Researcher: A tryptophan on one of the target's strands marks this site, with other aromatic side chains and many acidic ones around it. The target is a bacterial spermine/spermidine acetyltransferase: MNIHFEAITPKNRQSVENLCLFPEQVNFIESTIDCLKEADEVPQWKPVAIYDECNLIGFAMYGYFDELSNCGELWLDRFLIDKKYQKKGYGKIAISALIQKITKEYHCKKIHLSVYDINKTAIHIYKEIGFYFNGKFDTKGEKIMVYDVF

The starting design is a 92-residue minibinder: QEFEKDDDVYTVILGNWRIRLRKYKINGKKIIPVEDDERAAKVKANIFRRNPDTGKFKAVGRMVLLLKVPKDVSDDDIFREALEEVKEEAGI

Folding the sequences together gives this model.
């Protein structure tokens, strides 16, 4: 595996928009089309394509925000692996590589994400990487997990 | 409140603040409990503040809102409720 990230360009945008999820995941995860439209309007969002060598395997979107009531925070808003590449170990490897990219890019102290409590598979992977629950909620139904950057 | 509307995106300018709201579908019954006459709506907010040096808006915050609403509620009412929560939380 040789995981790397590329910016979204006119050359790869349609391929990224065509990434597929299992039907049950579509209910919980906004489409890459919607994410890219949001990033077009909110420059703080950094959408990236995820590759294994020449193969497009997934998508991520992260951004740094000056919180209105808090210090600036780095958010991992979206992370998905195409259904063809799921359950093959790509998820954990790609998240770990993404964290390294983010920490070099931003010099942030913490990376935040939110997850539904019922998504036990994602929670397990995030805990293995080093994320932990901070006891807060992003929404009434999503819990916040944090990764401390040293 | 004067929204600029574009499909699932409602935008409003409130003085030095710009609020962008997007509604997302939620189909899973397991996400939150709702009554028979209710449904869940997920609204993502991006909060912008006018940069005093350039006069241009810069994104300064994000919020995700999970609302329980009547099944027959309009999108306008969903976005009005979401906007009030954003204003309260952000101190606008």

How far can we trust what follows?

Modeller: Every structure and binding effect here is a computed prediction, not a measurement.

Researcher: What does Phe48Glu do to the starting binder?

Modeller: It underperforms in silico, and the design is dropped. Phe48, on the binder's fifth strand, rests against target Val42. With glutamate, no reliable bound arrangement emerges. A negative charge probably suits neither that hydrophobic contact nor nearby target Glu41.

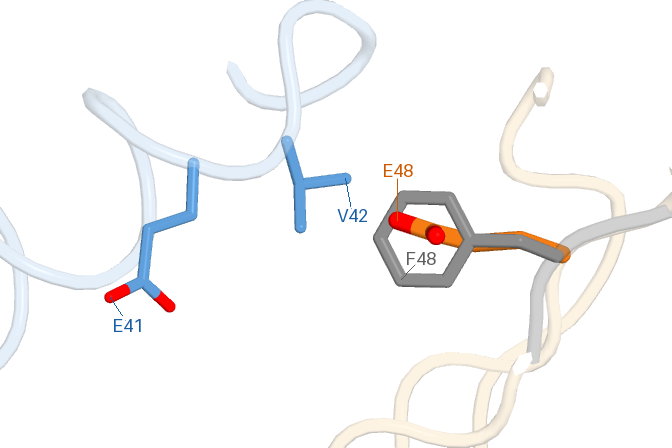
Phe48Glu beside target Glu41 and Val42, with the old side chain gray, the new one orange and target residues blue. The close-ups each come from a single predicted structure, whose polar contacts are dashed; only those that persist from model to model count as bonds in the text.

Researcher: And Pro70Leu?

Modeller: This design outperforms the start in silico and becomes the running best. Neither side chain at this loop position keeps contact with the target. Elsewhere, binder Ile26 meets target Asn27 and binder Glu35 pairs with target Lys140, while other contacts lapse. Any benefit looks indirect.

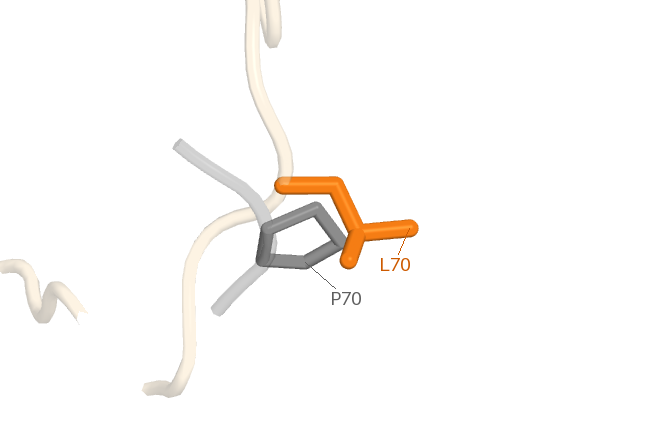
Pro70Leu, with no target residue near enough to draw.

Researcher: How does Asn46Gly fare?

Modeller: It underperforms the running best in silico by a wide margin. Asn46, on the fifth strand, hydrogen-bonds to target Glu38 and Trp45 and leans on Val42. Glycine loses all of that, and its flexibility may also loosen the strand. Asparagine stays.

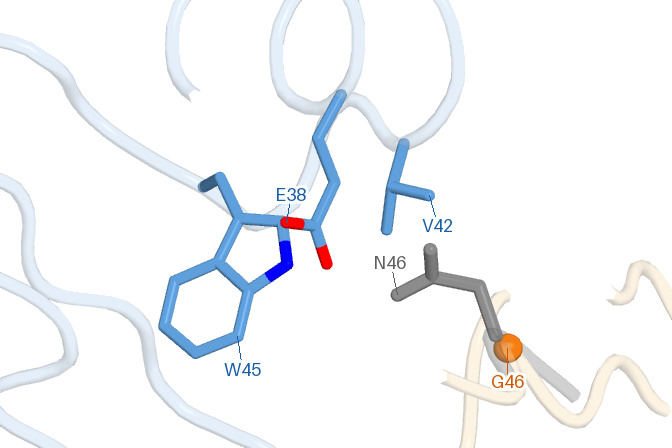
Asn46Gly with target Glu38, Val42 and Trp45.

Researcher: What about Gly61Arg, on the sixth strand?

Modeller: In silico it outperforms the running best, so it is carried forward. Glycine only grazes target Phe65 and Leu68, and arginine only grazes Phe65 and Glu67. Elsewhere, binder Lys25 and Lys44 gain salt bridges to target Asp34 and Glu30. Positive charge plausibly suits this acidic surface, though the arginine's own contacts explain little.

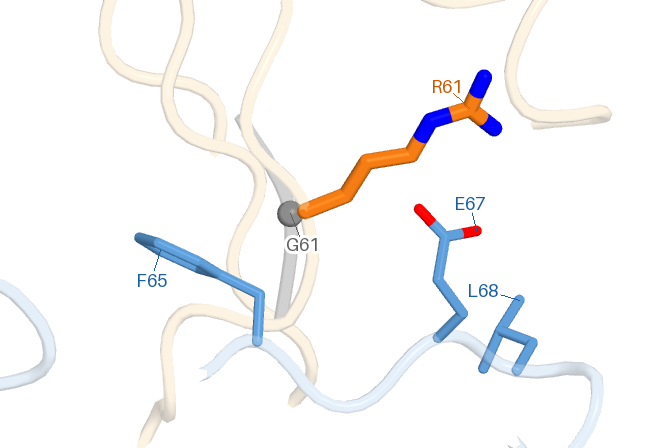
Gly61Arg with target Phe65, Glu67 and Leu68.

Researcher: What happens with Asn46Tyr?

Modeller: The design underperforms badly in silico and is set aside. Asparagine here bonds to target Glu38 and touches Val42. Tyrosine hydrogen-bonds to Glu38 and Trp45 and nestles against both, plus Val42 and Phe65. However, binder Arg22 loses its salt bridges to target Glu30 and Glu38, and binder Tyr24 loses its bond to the Glu30 backbone. A richer local fit may come at a cost elsewhere.

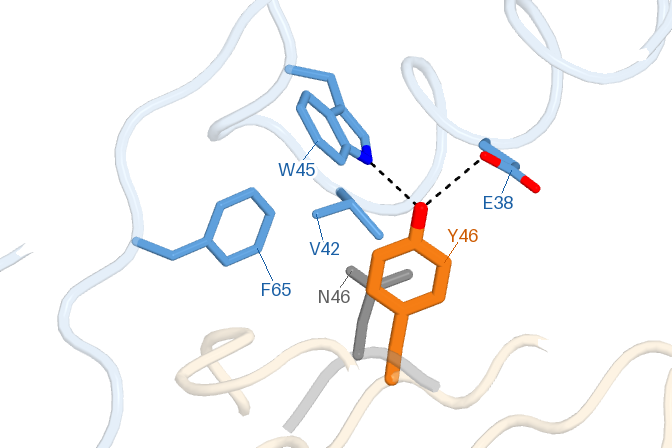
Asn46Tyr with target Glu38, Val42, Trp45 and Phe65.

Researcher: And Tyr24Phe+Glu35Asp+Leu66Ile?

Modeller: Together they underperform in silico, and none is kept. On the third strand, phenylalanine still touches target Glu30 but lacks the hydroxyl for tyrosine's bonds to the Phe28 and Glu30 backbone. On the fourth, the shorter aspartate loses the salt bridge to target Lys140. On the sixth, isoleucine preserves the contact with target Thr139. The lost polar contacts are plausible causes, but no single replacement can be blamed.

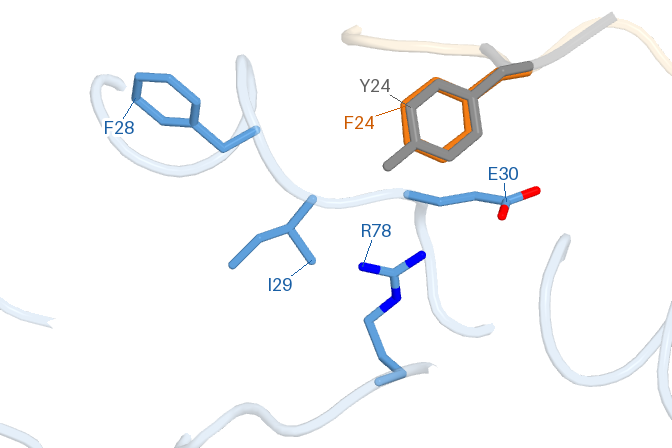
Tyr24Phe with target Phe28, Ile29, Glu30 and Arg78.

Researcher: What does Val64Ser give?

Modeller: It heavily underperforms the running best in silico, so valine remains. Val64, on the sixth strand, sits against the target loop at Asp138 and Thr139. Serine trades that packing for hydrogen bonds involving Thr139 and Glu142, and binder Arg22 shifts from target Glu30 and Glu38 to Glu41. Those bonds apparently cannot replace valine's branched, nonpolar bulk.

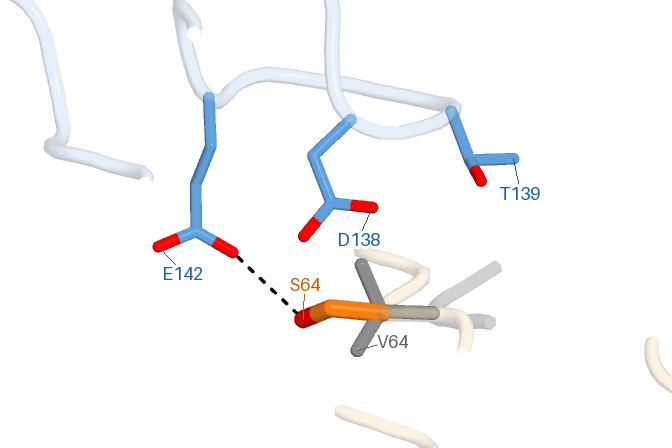
Val64Ser with target Asp138, Thr139 and Glu142.

Researcher: How about Lys5Leu+Lys30Leu+Asn46Tyr?

Modeller: This combination outperforms the running best in silico and takes its place. Binder positions 5, on the first strand, and 30, in a loop, have no lasting target contact before or after. Tyr46 again extends asparagine's contacts with target Glu38 and Val42 to Trp45 and Phe65. This time binder Arg22 keeps its salt bridges, and binder Arg20 gains one to target Glu38. Since tyrosine alone fares poorly, one or both leucines may help the binder accommodate it.

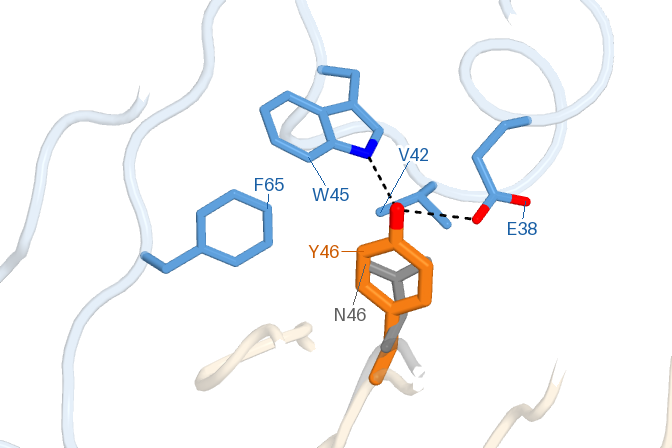
Asn46Tyr, from the combined design, with target Glu38, Val42, Trp45 and Phe65.

Researcher: What is the effect of Tyr24Arg?

Modeller: It underperforms in silico and is not retained. Binder Tyr24 hydrogen-bonds to the target's Glu30 backbone and to Arg78. Arginine forms a salt bridge with Glu30 but brings positive charge close to Arg78, while binder Arg20 and Arg22 lose bridges to Glu38. A neutral hydrogen-bonding group seems better suited to this spot of mixed charge.

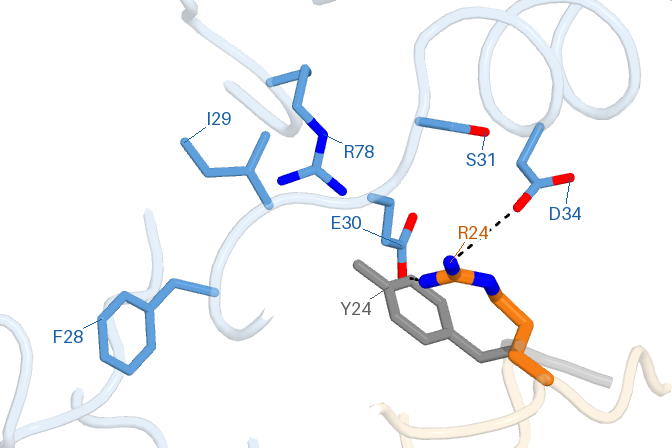
Tyr24Arg with nearby target residues, including Glu30, Asp34 and Arg78.

Researcher: And Arg49Lys?

Modeller: The two designs are about level in silico, and the running best stands. Arg49, on the fifth strand, has no persistent target contact at this stage. Lysine keeps the charge and touches target Leu68, with no evident benefit.

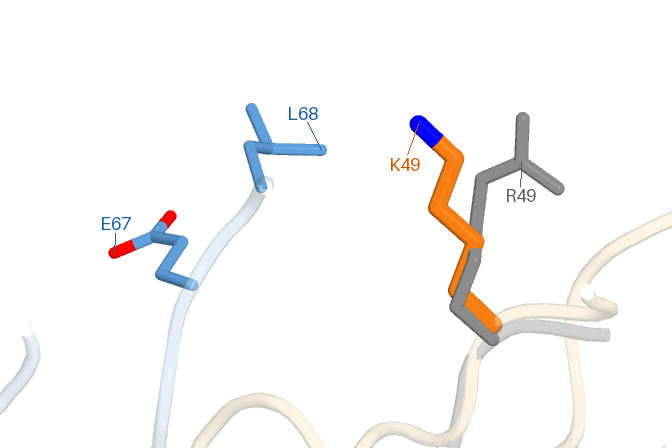
Arg49Lys with target Glu67 and Leu68.

Researcher: What does Val64Ser do with Tyr46 now in the binder?

Modeller: Once more it underperforms by a large margin in silico, and it is discarded. Valine's packing against target Asp138 and Thr139 dwindles to glancing contact with them and Glu142. The binder shifts position, and its Arg20 and Arg22 lose salt bridges to target Glu38 and Glu30, respectively. Valine may help seat the whole sheet.

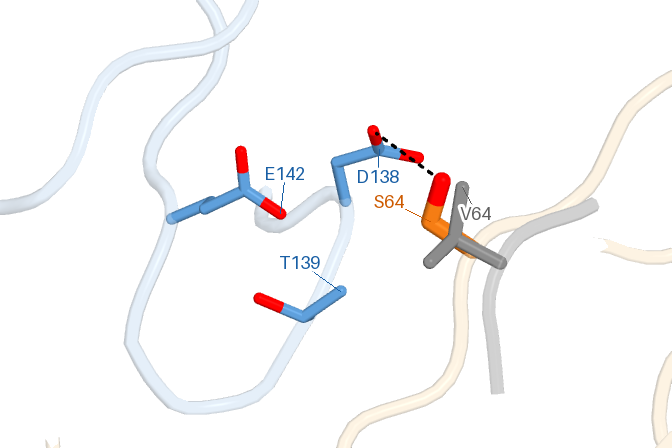
Val64Ser with target Asp138, Thr139 and Glu142.

Researcher: What about Trp17Lys?

Modeller: In silico it falls far short, underperforming the running best, so tryptophan stays. Trp17, on the third strand, lies against target Leu68. With lysine, the prediction finds no dependable placement for the binder. The large ring probably provides hydrophobic cover, or supports the binder's own fold, in a way a flexible charged chain cannot.

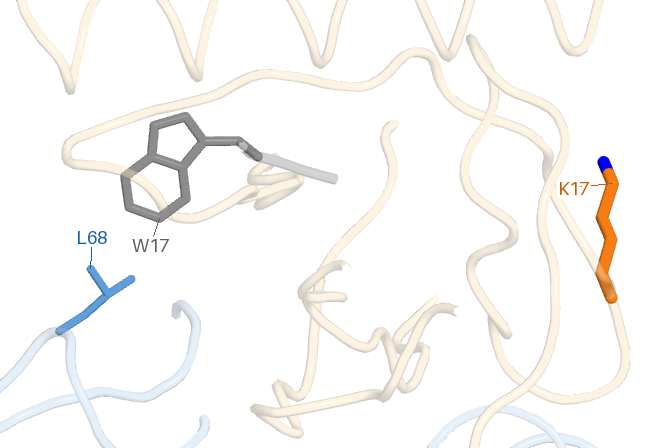
Trp17Lys, laid onto the earlier design's pose, with target Leu68.

Researcher: How does Val60Ala turn out?

Modeller: It outperforms in silico, giving a new running best. Val60, on the sixth strand, presses against target Asp66 and Leu68. With alanine, the binder's backbone hydrogen-bonds to the backbone of target Asp66 and Glu67, and binder Lys58 gains a backbone hydrogen bond with target Gln44. The smaller side chain likely lets the strand approach closely enough to pair with that loop.

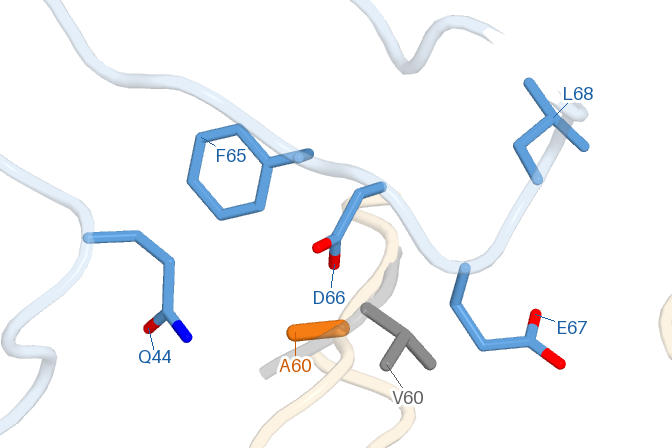
Val60Ala with target Gln44, Phe65, Asp66, Glu67 and Leu68.

Researcher: And Tyr24Arg on this background?

Modeller: Here it underperforms severely in silico and is left behind. Tyrosine lies against target Ile29 and Glu30 and bonds to the Glu30 backbone and Arg78. Arginine instead forms salt bridges to Glu30 and Glu38, the very partners binder Arg22 loses. It seems to compete with its neighbour while surrendering tyrosine's hydrogen bonds.

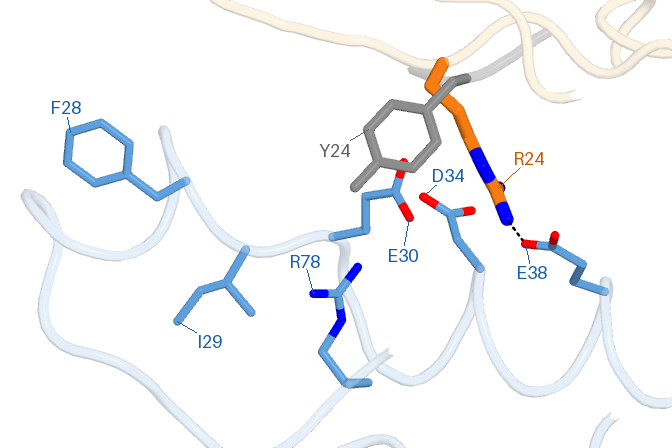
Tyr24Arg with nearby target residues, including Ile29, Glu30, Glu38 and Arg78.

Researcher: What comes of Lys58Tyr?

Modeller: That replacement underperforms in silico, so lysine is kept. Lys58, on the sixth strand, has the backbone hydrogen bond with target Gln44, whereas tyrosine merely brushes that residue. The ring may disturb the local fit, and losing positive charge near an acidic surface could contribute.

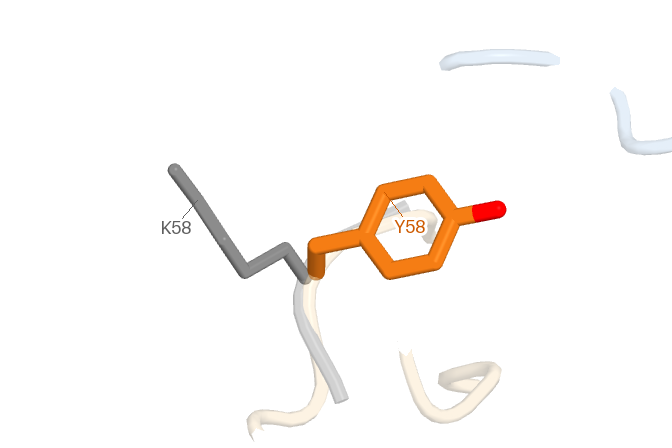
Lys58Tyr, with no target residue near enough to draw.

Researcher: And Arg20Leu?

Modeller: It roughly ties with the running best in silico and is not adopted. Arg20, on the third strand, pairs with target Glu38 and rests on Glu41 and Val42, which leucine only skims. Binder Lys44 picks up a bridge to Glu38, and binder Arg22 moves from Glu38 to Glu41. Neighbouring positive charges appear to compensate.

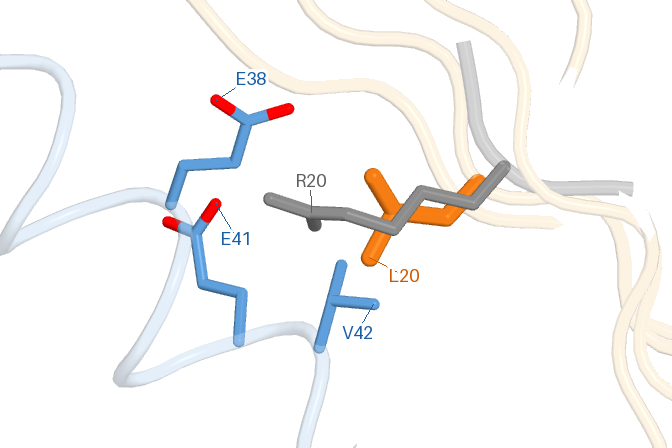
Arg20Leu with target Glu38, Glu41 and Val42.

Researcher: What does Val64Ser do alongside Ala60?

Modeller: It underperforms in silico, though less drastically than before, and valine is retained. Serine makes only faint contact with target Asp138 and Thr139, where valine fits snugly. The binder's salt bridges survive this time, which suggests that the lost packing carries a cost of its own.

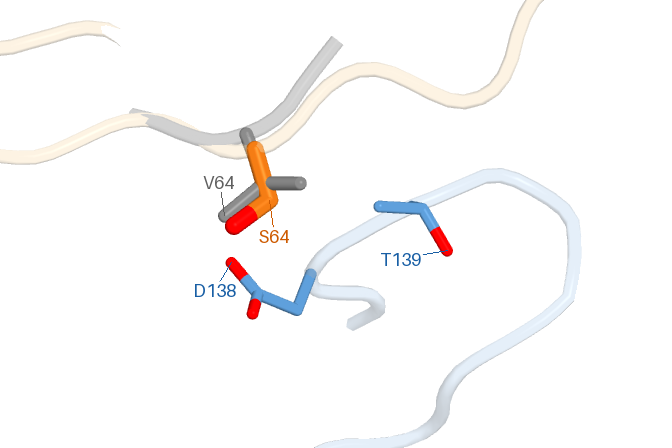
Val64Ser with target Asp138 and Thr139.

Researcher: How about Asp53Glu?

Modeller: There is essentially no change in silico, and the running best holds. Neither acidic side chain in this binder loop stays in touch with the target. Binder Asn27 gains a contact with target Val26, to no apparent effect.

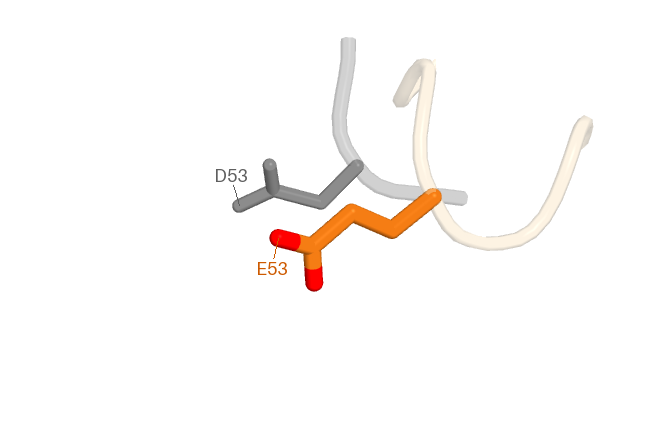
Asp53Glu, with no target residue near enough to draw.

Researcher: Which design is best overall?

Modeller: The one carrying Lys5Leu+Lys30Leu+Asn46Tyr+Val60Ala+Gly61Arg+Pro70Leu. It far outperforms the start in silico, and its interface is predicted with confidence. Its sequence is: QEFELDDDVYTVILGNWRIRLRKYKINGKLIIPVEDDERAAKVKAYIFRRNPDTGKFKAARRMVLLLKVLKDVSDDDIFREALEEVKEEAGI

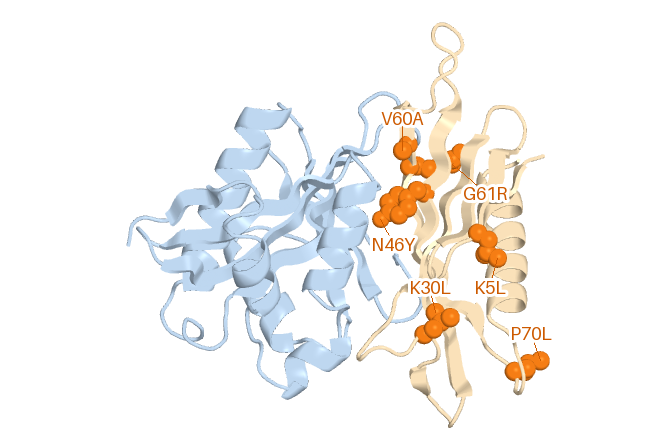
The final complex, with the target pale blue, the binder pale orange and side chains that differ from the start as orange spheres.

Researcher: So what does this target want from a binder?

Modeller: The predictions favor a sheet that combines positive charge with well-placed nonpolar and aromatic side chains. Binder Arg22 pairs with target Glu30 and Glu38, Lys42 with Glu142, Lys44 with Asp77, and both Arg49 and Arg61 with Glu67. Binder Arg62 lies across target Trp45, Phe65 and Trp75 while pairing with Asp138. Most of these positions are never varied, so their roles are inferred from contacts. Binder Arg20, which also pairs with target Glu38, appears replaceable.

They also favor tyrosine at binder position 24, bonding to the target's Glu30 backbone and Arg78, and valine at 64, against target Asp138 and Thr139. Position 60 does better with a small side chain that permits backbone pairing, with lysine retained at 58. Tyrosine at 46 fits between target Glu38, Val42, Trp45 and Phe65, but succeeds only in the company of the replacements at binder positions 5 and 30.

The changes to avoid in the binder, on these predictions, are charged replacements for Trp17 or Phe48, glycine at 46, serine at 64, tyrosine at 58 and arginine at 24. Even on this acidic target, an added salt bridge can accompany a poorer design when existing contacts give way.